Side-chain substitutions in a nanobody modelled against an endonuclease

A glutamate on one strand of the target endonuclease forms the only salt bridge with the starting nanobody. The rest of the site spans that strand, a neighbouring helix and the loops between them. All structures and binding effects described here are computed and, however plausible, have not been measured.

Target sequence: MKWHVYMLRCSDDTIYTGITTDLNRRVEEHNSSLKGAKYTRTRRPTELIYSEQHEDKSSASKREHEIKKFSRVQKLGLLK

Starting nanobody: QVQLVETGGGLVQPGGSLKLSCAASGSVESINFMGWYRQAPGKQRELVATMSRSGIASSEDSVKGRFTISRDNAKNTVYLQMNSLKPEDTAVYYCNAQDYSYGVQRYWGQGTQVTVSS

A model of the two together, with the target as the first chain:
């Protein structure tokens, strides 16, 4: 089962970082349901701008925490 | 692969209306966002309006109140109703679709010309 670490651009131009096994489902949850994050509910729509694959949840979680410590410039640097 | 076909462009007088259509075909079941961008001569392509699969819409301030995006999921078609058109709205309008199944995948149509002139 593949895990993804991903970034969303929110409607206020802030960046949200998370992990999931299904990018399409998770983005839809962020934009349409109470299953999304509290942060993104008030900042809809959110758009997927970045993802990277990981073999397990532990690896994805470690990377997620690392990315959350990045500055905005560092996060945007991952896009290229 | 997803193919996008825009229709409904044309020449219209200031204050007039047009309705653009964009039909998606191919691997359409995983399309997440659909929307409209435009590019005027000498300018960068800019976002006009987008709609998520669940119906959450966003539009640029310059078109709020005048343009309305809508979506027919059964036909995999997105529409842009453009009212109170101004010469500044003259541009090529491009349909966009986004699919996240394998990372960020963006698809573009060939564009349809909208000209607002007396």
């Amino acid at each position: 089962m593949k895990w993804h670490v991903y970034m969303l651009r929110c409607s206020d131009d802030t960046i949200y970082t998370g992990i999931t096994t299904d990018l399409n489902r998770r983005v839809e949850e962020h934009n349409s349901s109470l299953k999304g994050a509290k942060y993104t509910r008030t900042r809809r729509p959110t758009e997927l701008i970045y993802s990277e694959q990981h073999e397990d949840k532990s690896s994805a979680s470690k990377r997620e925490h690392e990315i959350k410590k990045f500055s905005r410039v560092q996060k945007l640097g991952l896009l290229k | 692969q997803v193919q996008l076909v825009e229709t409904g462009g044309g020449l219209v007088q200031p204050g007039g209306s047009l309705k653009l259509s964009c039909a998606a075909s191919g691997s359409v079941e995983s399309i997440n966002f659909m929307g409209w961008y435009r590019q005027a001569p000498g300018k960068q392509r800019e976002l006009v309006a987008t709609m998520s699969r669940s119906g959450i819409a966003s539009s640029e301030d310059s078109v709020k109140g005048r343009f309305t995006i809508s979506r027919d999921n059964a036909k995999n078609t997105v529409y842009l109703q453009m009212n109170s058109l101004k010469p500044e709205d003259t541009a090529v309008y491009y349909c966009n679709a986004q699919d996240y199944s394998y990372g960020v995948q963006r698809y573009w149509g060939q564009g349809t010309q909208v000209t607002v002139s007396s």

Numbering runs sequentially along each chain and follows no antibody scheme. Each mutant is built on and compared with the template, the best design up to that point. Substitutions always refer to the binder.

Mutant 1. R53T+R106D alters Arg53 in CDR2, which grazes target Glu28, and Arg106 in CDR3, which forms the salt bridge with target Glu47. In this binder, the pair sharply reduces predicted binding. No reliable pose emerges. Repulsion between Asp106 and Glu47 is a plausible cause, although neither substitution is tested alone.

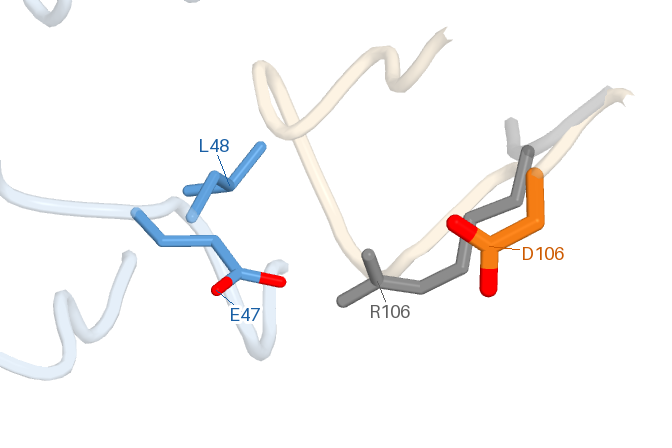
R106D laid onto the template's pose near target Glu47 and Leu48, with the old side chain gray, the new one orange and the target blue. Only one of the repeated predictions is pictured each time, with dashes for its possible hydrogen bonds; the description keeps to bonds found in a majority of the models.

Mutant 2. F33Y+Y100F changes Phe33 in CDR1, which rests on target Pro45 and Thr46, and Tyr100 in CDR3, which contacts target Leu23, Asn24, Val27 and Leu48. With both in place, the binder is predicted to underperform the template. The pose shifts, and Tyr33 meets Val27 and hydrogen-bonds to the Glu28 backbone. Phe100 loses Val27 and a backbone hydrogen bond to Asn24, losses that may help outweigh the new contacts.

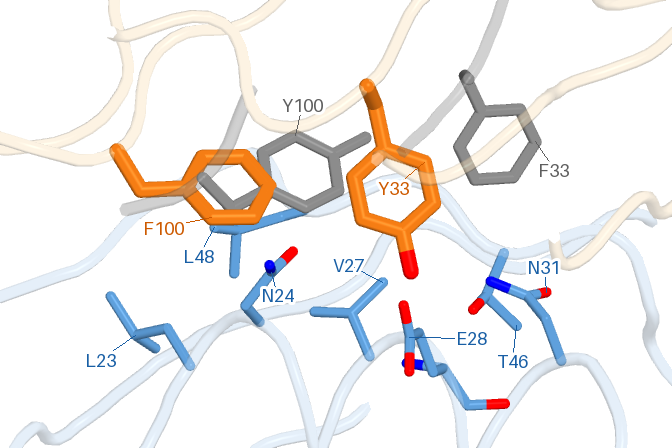
F33Y+Y100F with target residues including Leu23, Asn24, Val27, Glu28 and Leu48.

Mutant 3. S30L+Q98L replaces Ser30 in CDR1, whose backbone hydrogen-bonds to target Asn24, and Gln98 in CDR3, which lies against target Glu47. The pair leaves the nanobody a much weaker predicted binder. Its placement becomes uncertain, possibly because leucine is a poor neighbour for these polar groups.

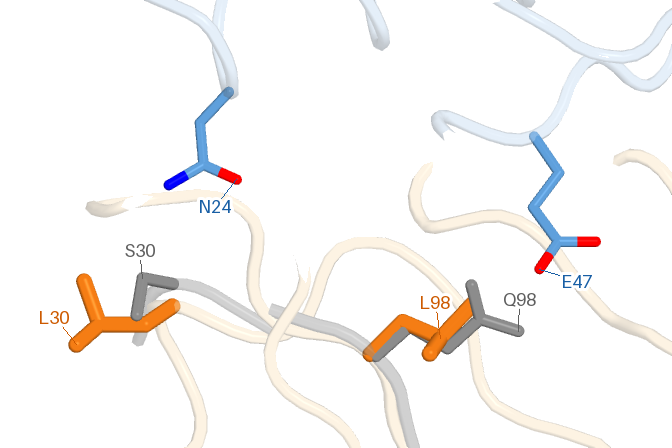
S30L+Q98L with target Asn24 and Glu47.

Mutant 4. R53S+R106H removes the arginines beside target Glu28 and Glu47. Predicted binding rises greatly relative to the template. Ser53 makes no lasting contact, while His106 hydrogen-bonds to the backbone of target Leu48. In a shifted pose, binder Phe33 moves from Pro45 and Thr46 to Val27 and Glu28, and framework Tyr37 hydrogen-bonds to Glu47. The salt bridge is thus dispensable, and the gain may come from the overall reseating. This mutant becomes the template.

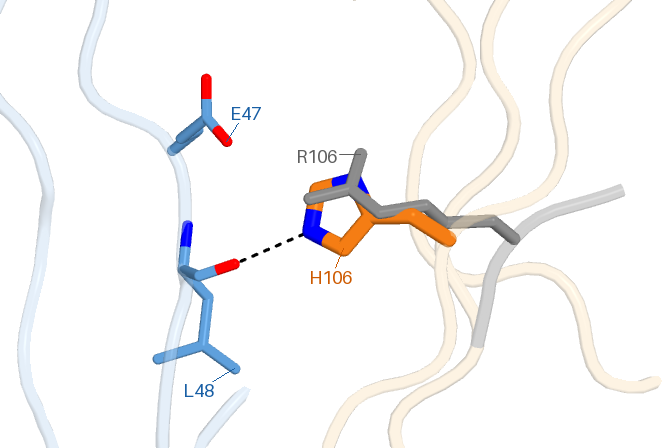
R106H with target Glu47 and Leu48.

Mutant 5. S59T+Y100Q changes Ser59 in CDR2, which brushes target Arg44 and Pro45, and Tyr100, still against target Leu23, Asn24, Val27 and Leu48. Introducing the pair lowers predicted affinity severely. The binder cannot be placed with confidence. Glutamine would probably cover this largely hydrophobic patch less well than an aromatic ring.

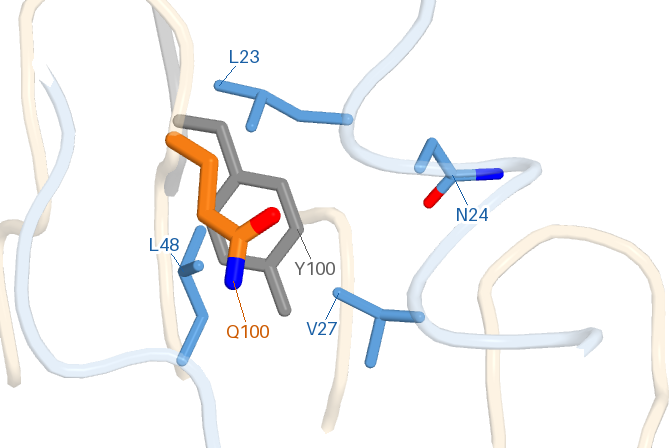
Y100Q laid onto the template's pose by target Leu23, Asn24, Val27 and Leu48.

Mutant 6. S52A+V104A trims Ser52 in CDR2, which hydrogen-bonds to target Glu28, and Val104 in CDR3, which lies along target Leu48, Ile49, Tyr50 and Ser51. The pair strongly disfavors binding in the model. Ala52 still touches Glu28 but cannot donate a side-chain hydrogen bond, and Ala104 reaches only Leu48 and Ile49. Either loss could account for the decline.

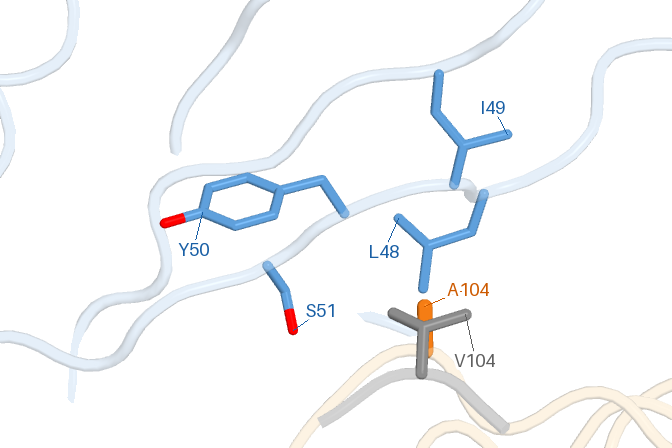
V104A with target Leu48, Ile49, Tyr50 and Ser51.

Mutant 7. S59T+G103H enlarges Ser59, at the fringe of target Arg44 and Pro45, and Gly103 in CDR3, which skims target Ser51. In this binder, the pair greatly reduces predicted binding. Thr59 remains peripheral and His103 finds no stable partner, but binder Tyr100 loses Asn24 and Val27. Replacing the flexible glycine may distort CDR3, though S59T could contribute.

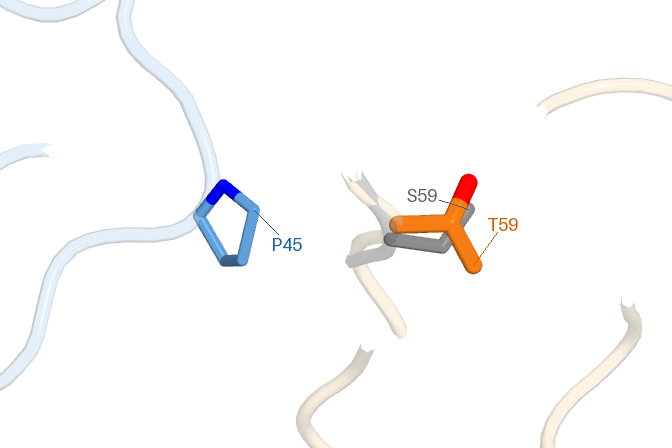
S59T with target Pro45.

Mutant 8. Y102R replaces a CDR3 tyrosine that has no consistent contact with the target. With it in place, the binder is predicted to roughly match the template. Arg102 also makes no lasting contact, which probably explains why the added charge matters so little. The substitution is not kept.

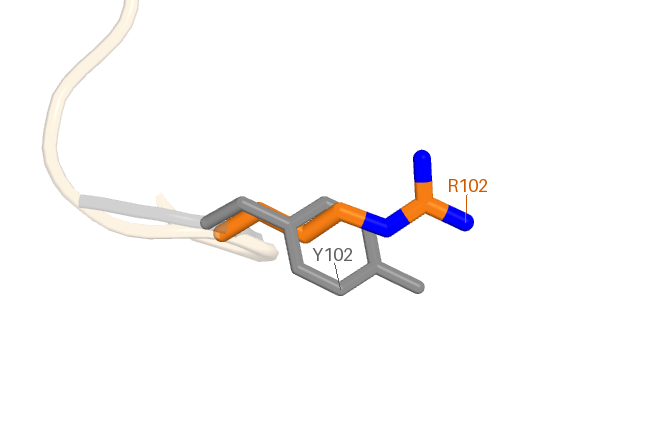
Y102R, with no target residue close enough to be drawn.

Mutant 9. S58A removes the hydroxyl of Ser58 in CDR2, a residue that touches target Asn31 and hydrogen-bonds to its backbone. The substitution leaves the nanobody a stronger predicted binder. Ala58 gives up the bond but contacts both Asn31 and Pro45. A methyl group against the proline ring seems worth more than a hydrogen bond that water could also supply. S58A joins the template.

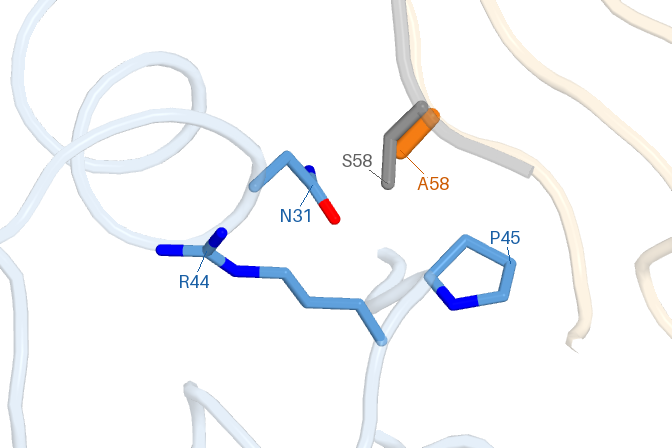
S58A with target Asn31, Arg44 and Pro45.

Mutant 10. I56R replaces Ile56 in CDR2, which leans on target Glu28. Predicted binding falls relative to the template. Arg56 touches Glu28 and target Ser32 without forming a salt bridge, and binder Ala58 loses Pro45. The long side chain may disturb local packing while gaining little from its charge.

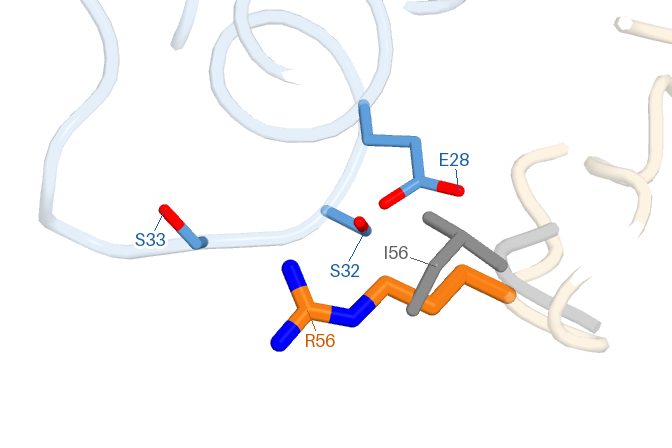
I56R with target Glu28, Ser32 and Ser33.

Mutant 11. A58D+Y100I changes Ala58, against target Asn31 and Pro45, and Tyr100, on the patch around target Leu23. Introducing the pair lowers predicted affinity steeply. No dependable pose is found. Aspartate would bring charge to a nonpolar contact and isoleucine lacks the ring's reach, but their effects cannot be separated.

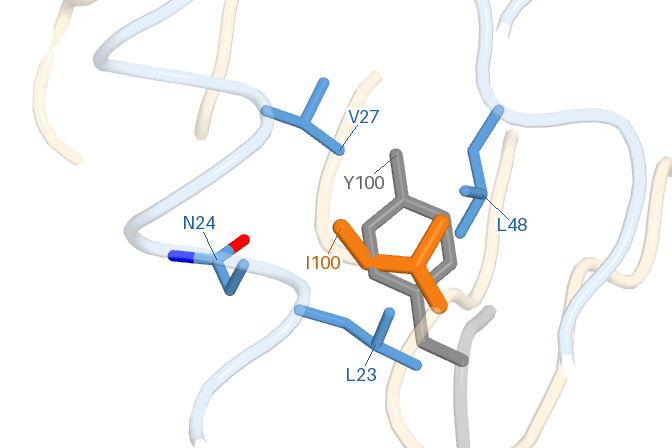
Y100I laid onto the template's pose by target Leu23, Asn24, Val27 and Leu48.

Mutant 12. A58S+Y100L restores serine beside target Asn31 and Pro45 and again replaces Tyr100 on its patch. The pair strongly disfavors binding in the model. Ser58 regains its hydrogen bond but loses Pro45, and Leu100 misses Val27. Binder Asn32 also loses its bond to target Asn24, and Val104 leaves Ile49 and Ser51. The reversion is already predicted to be unfavorable, and the wider losses suggest that leucine adds to the cost.

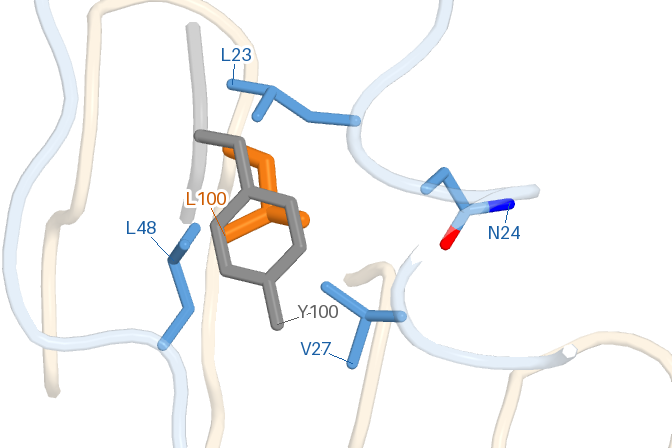
Y100L with target Leu23, Asn24, Val27 and Leu48.

Mutant 13. A57L+S59E enlarges two marginal CDR2 residues, Ala57 near target Asn31 and Ser59 near target Arg44 and Pro45. In this binder, the pair sharply reduces predicted binding. The pose is unreliable, despite the apparent chance to pair Glu59 with Arg44. The slight original contacts do not explain so large an effect.

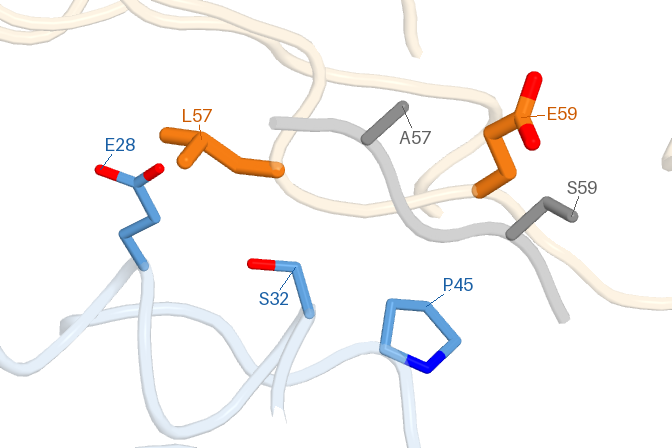
A57L+S59E with target Glu28, Ser32 and Pro45.

Mutant 14. F33L+Q98D replaces Phe33, now against target Val27 and Glu28, and Gln98, which only grazes target Glu47 and Leu48. With both in place, the binder is predicted to fall far short of the template. No trustworthy complex results. Losing the ring on the helix and placing an acid near Glu47 are both possible causes.

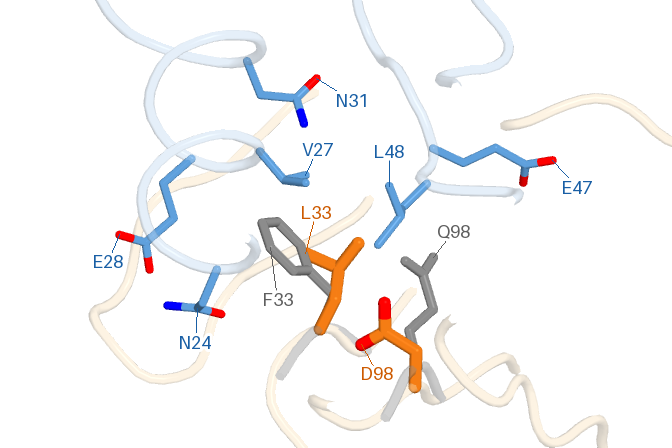
F33L+Q98D laid onto the template's pose near target Val27, Glu28, Glu47 and Leu48.

Mutant 15. G103Y+V104W puts aromatic rings at Gly103, close to target Ser51, and Val104, along the target strand from Leu48 to Ser51. The pair leaves the nanobody a far weaker predicted binder. Its position on the target is unresolved. The rings may crowd the strand, or the loop may need its glycine.

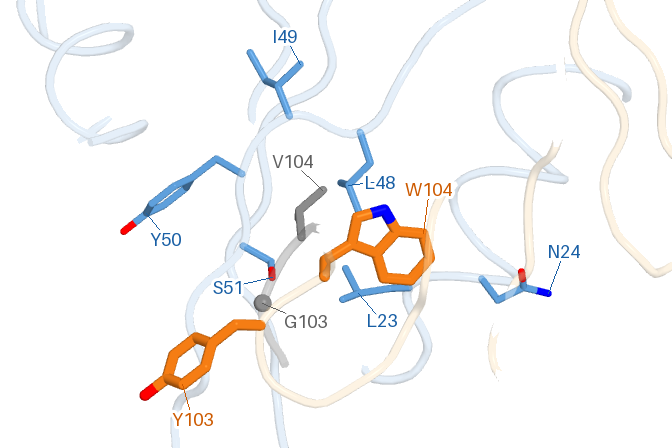
G103Y+V104W laid onto the template's pose near target Leu48, Ile49, Tyr50 and Ser51.

Mutant 16. S52N replaces the serine that touches and hydrogen-bonds to target Glu28. Predicted binding drops steeply relative to the template. This single substitution is enough to leave no convincing pose. Asparagine can also donate hydrogen bonds, so the position probably depends on serine's small size and geometry as well as its polarity.

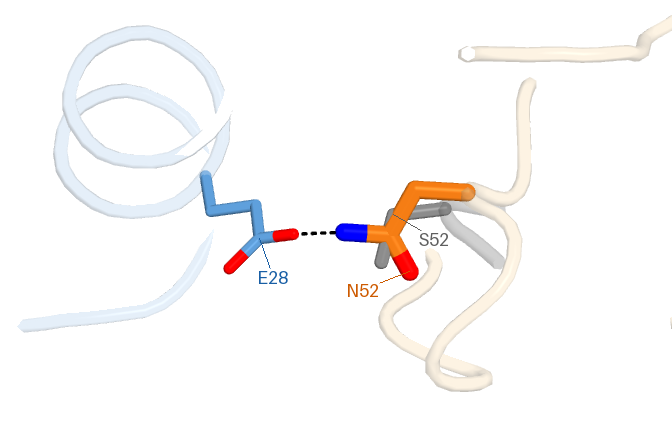
S52N with target Glu28.

Mutant 17. A57T+Y102N changes Ala57, which brushes target Asn31, and Tyr102, which has no regular target partner. Introducing the pair raises predicted affinity. Thr57 lightly touches target Asn31 and Ser32, while Asn102 makes no stable contact. These contacts do not explain the gain or show which substitution provides it. Both enter the template.

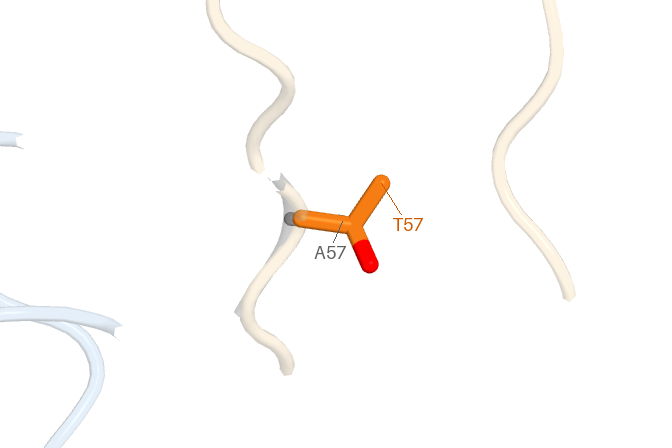
A57T, with no target residue close enough to be drawn.

Mutant 18. I56P replaces the isoleucine resting on target Glu28. The substitution has an essentially neutral influence on predicted binding. Pro56 keeps the same contact, suggesting that a compact nonpolar side chain suffices here. The template retains Ile56.

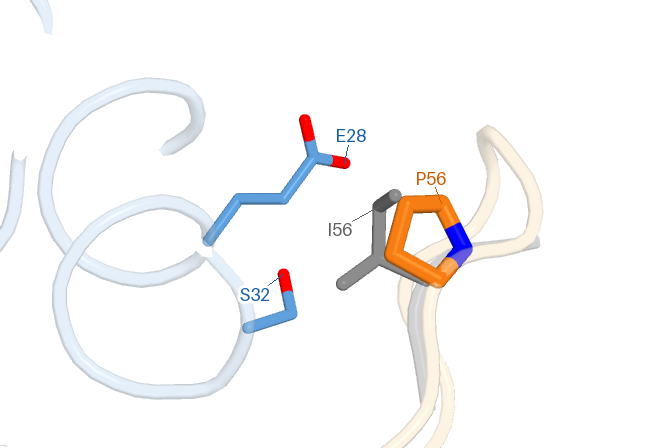
I56P with target Glu28 and Ser32.

Mutant 19. V104N makes polar the residue lying along target Leu48, Ile49, Tyr50 and Ser51. In this binder, it greatly reduces predicted binding. Asn104 keeps only Leu48. Because asparagine is close to valine in size, the loss probably reflects a need for a branched, nonpolar surface against the strand.

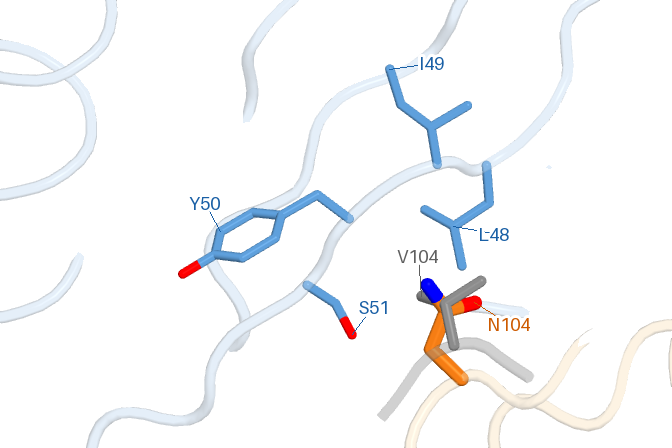
V104N with target Leu48, Ile49, Tyr50 and Ser51.

The best design is mutant 17, which carries R53S+A57T+S58A+Y102N+R106H. It has a confidently modelled interface and is predicted to bind far better than the starting nanobody.

Final nanobody: QVQLVETGGGLVQPGGSLKLSCAASGSVESINFMGWYRQAPGKQRELVATMSSSGITASEDSVKGRFTISRDNAKNTVYLQMNSLKPEDTAVYYCNAQDYSNGVQHYWGQGTQVTVSS

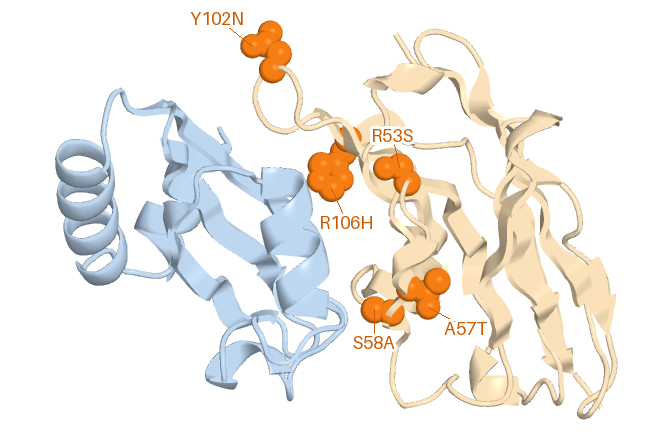
The final complex, with the target pale blue, the binder pale orange and side chains that differ from the start as orange spheres.

On the target helix, the predictions favor binder Tyr100 across Leu23, Asn24 and Val27, reaching to strand residue Leu48, and Phe33 over Val27 and Glu28. Support for those two rings comes only from paired substitutions. Target Glu28 takes hydrogen bonds from binder Ser52 and Ser54 and suits a compact nonpolar neighbour at position 56, while target Asn24 pairs with binder Asn32.

Along the target strand, the predictions favor valine at binder position 104, His106 bonded to the Leu48 backbone, and Tyr37 bonded to Glu47. Target Pro45 suits nonpolar partners, here binder Ala58 and framework Leu47. The substitutions to avoid are asparagine at 52 or 104, arginine at 56 and a return to serine at 58. With less certainty, the predictions also argue against acids near target Glu47, bulk at binder positions 103 and 104, and any of the tested replacements for Tyr100.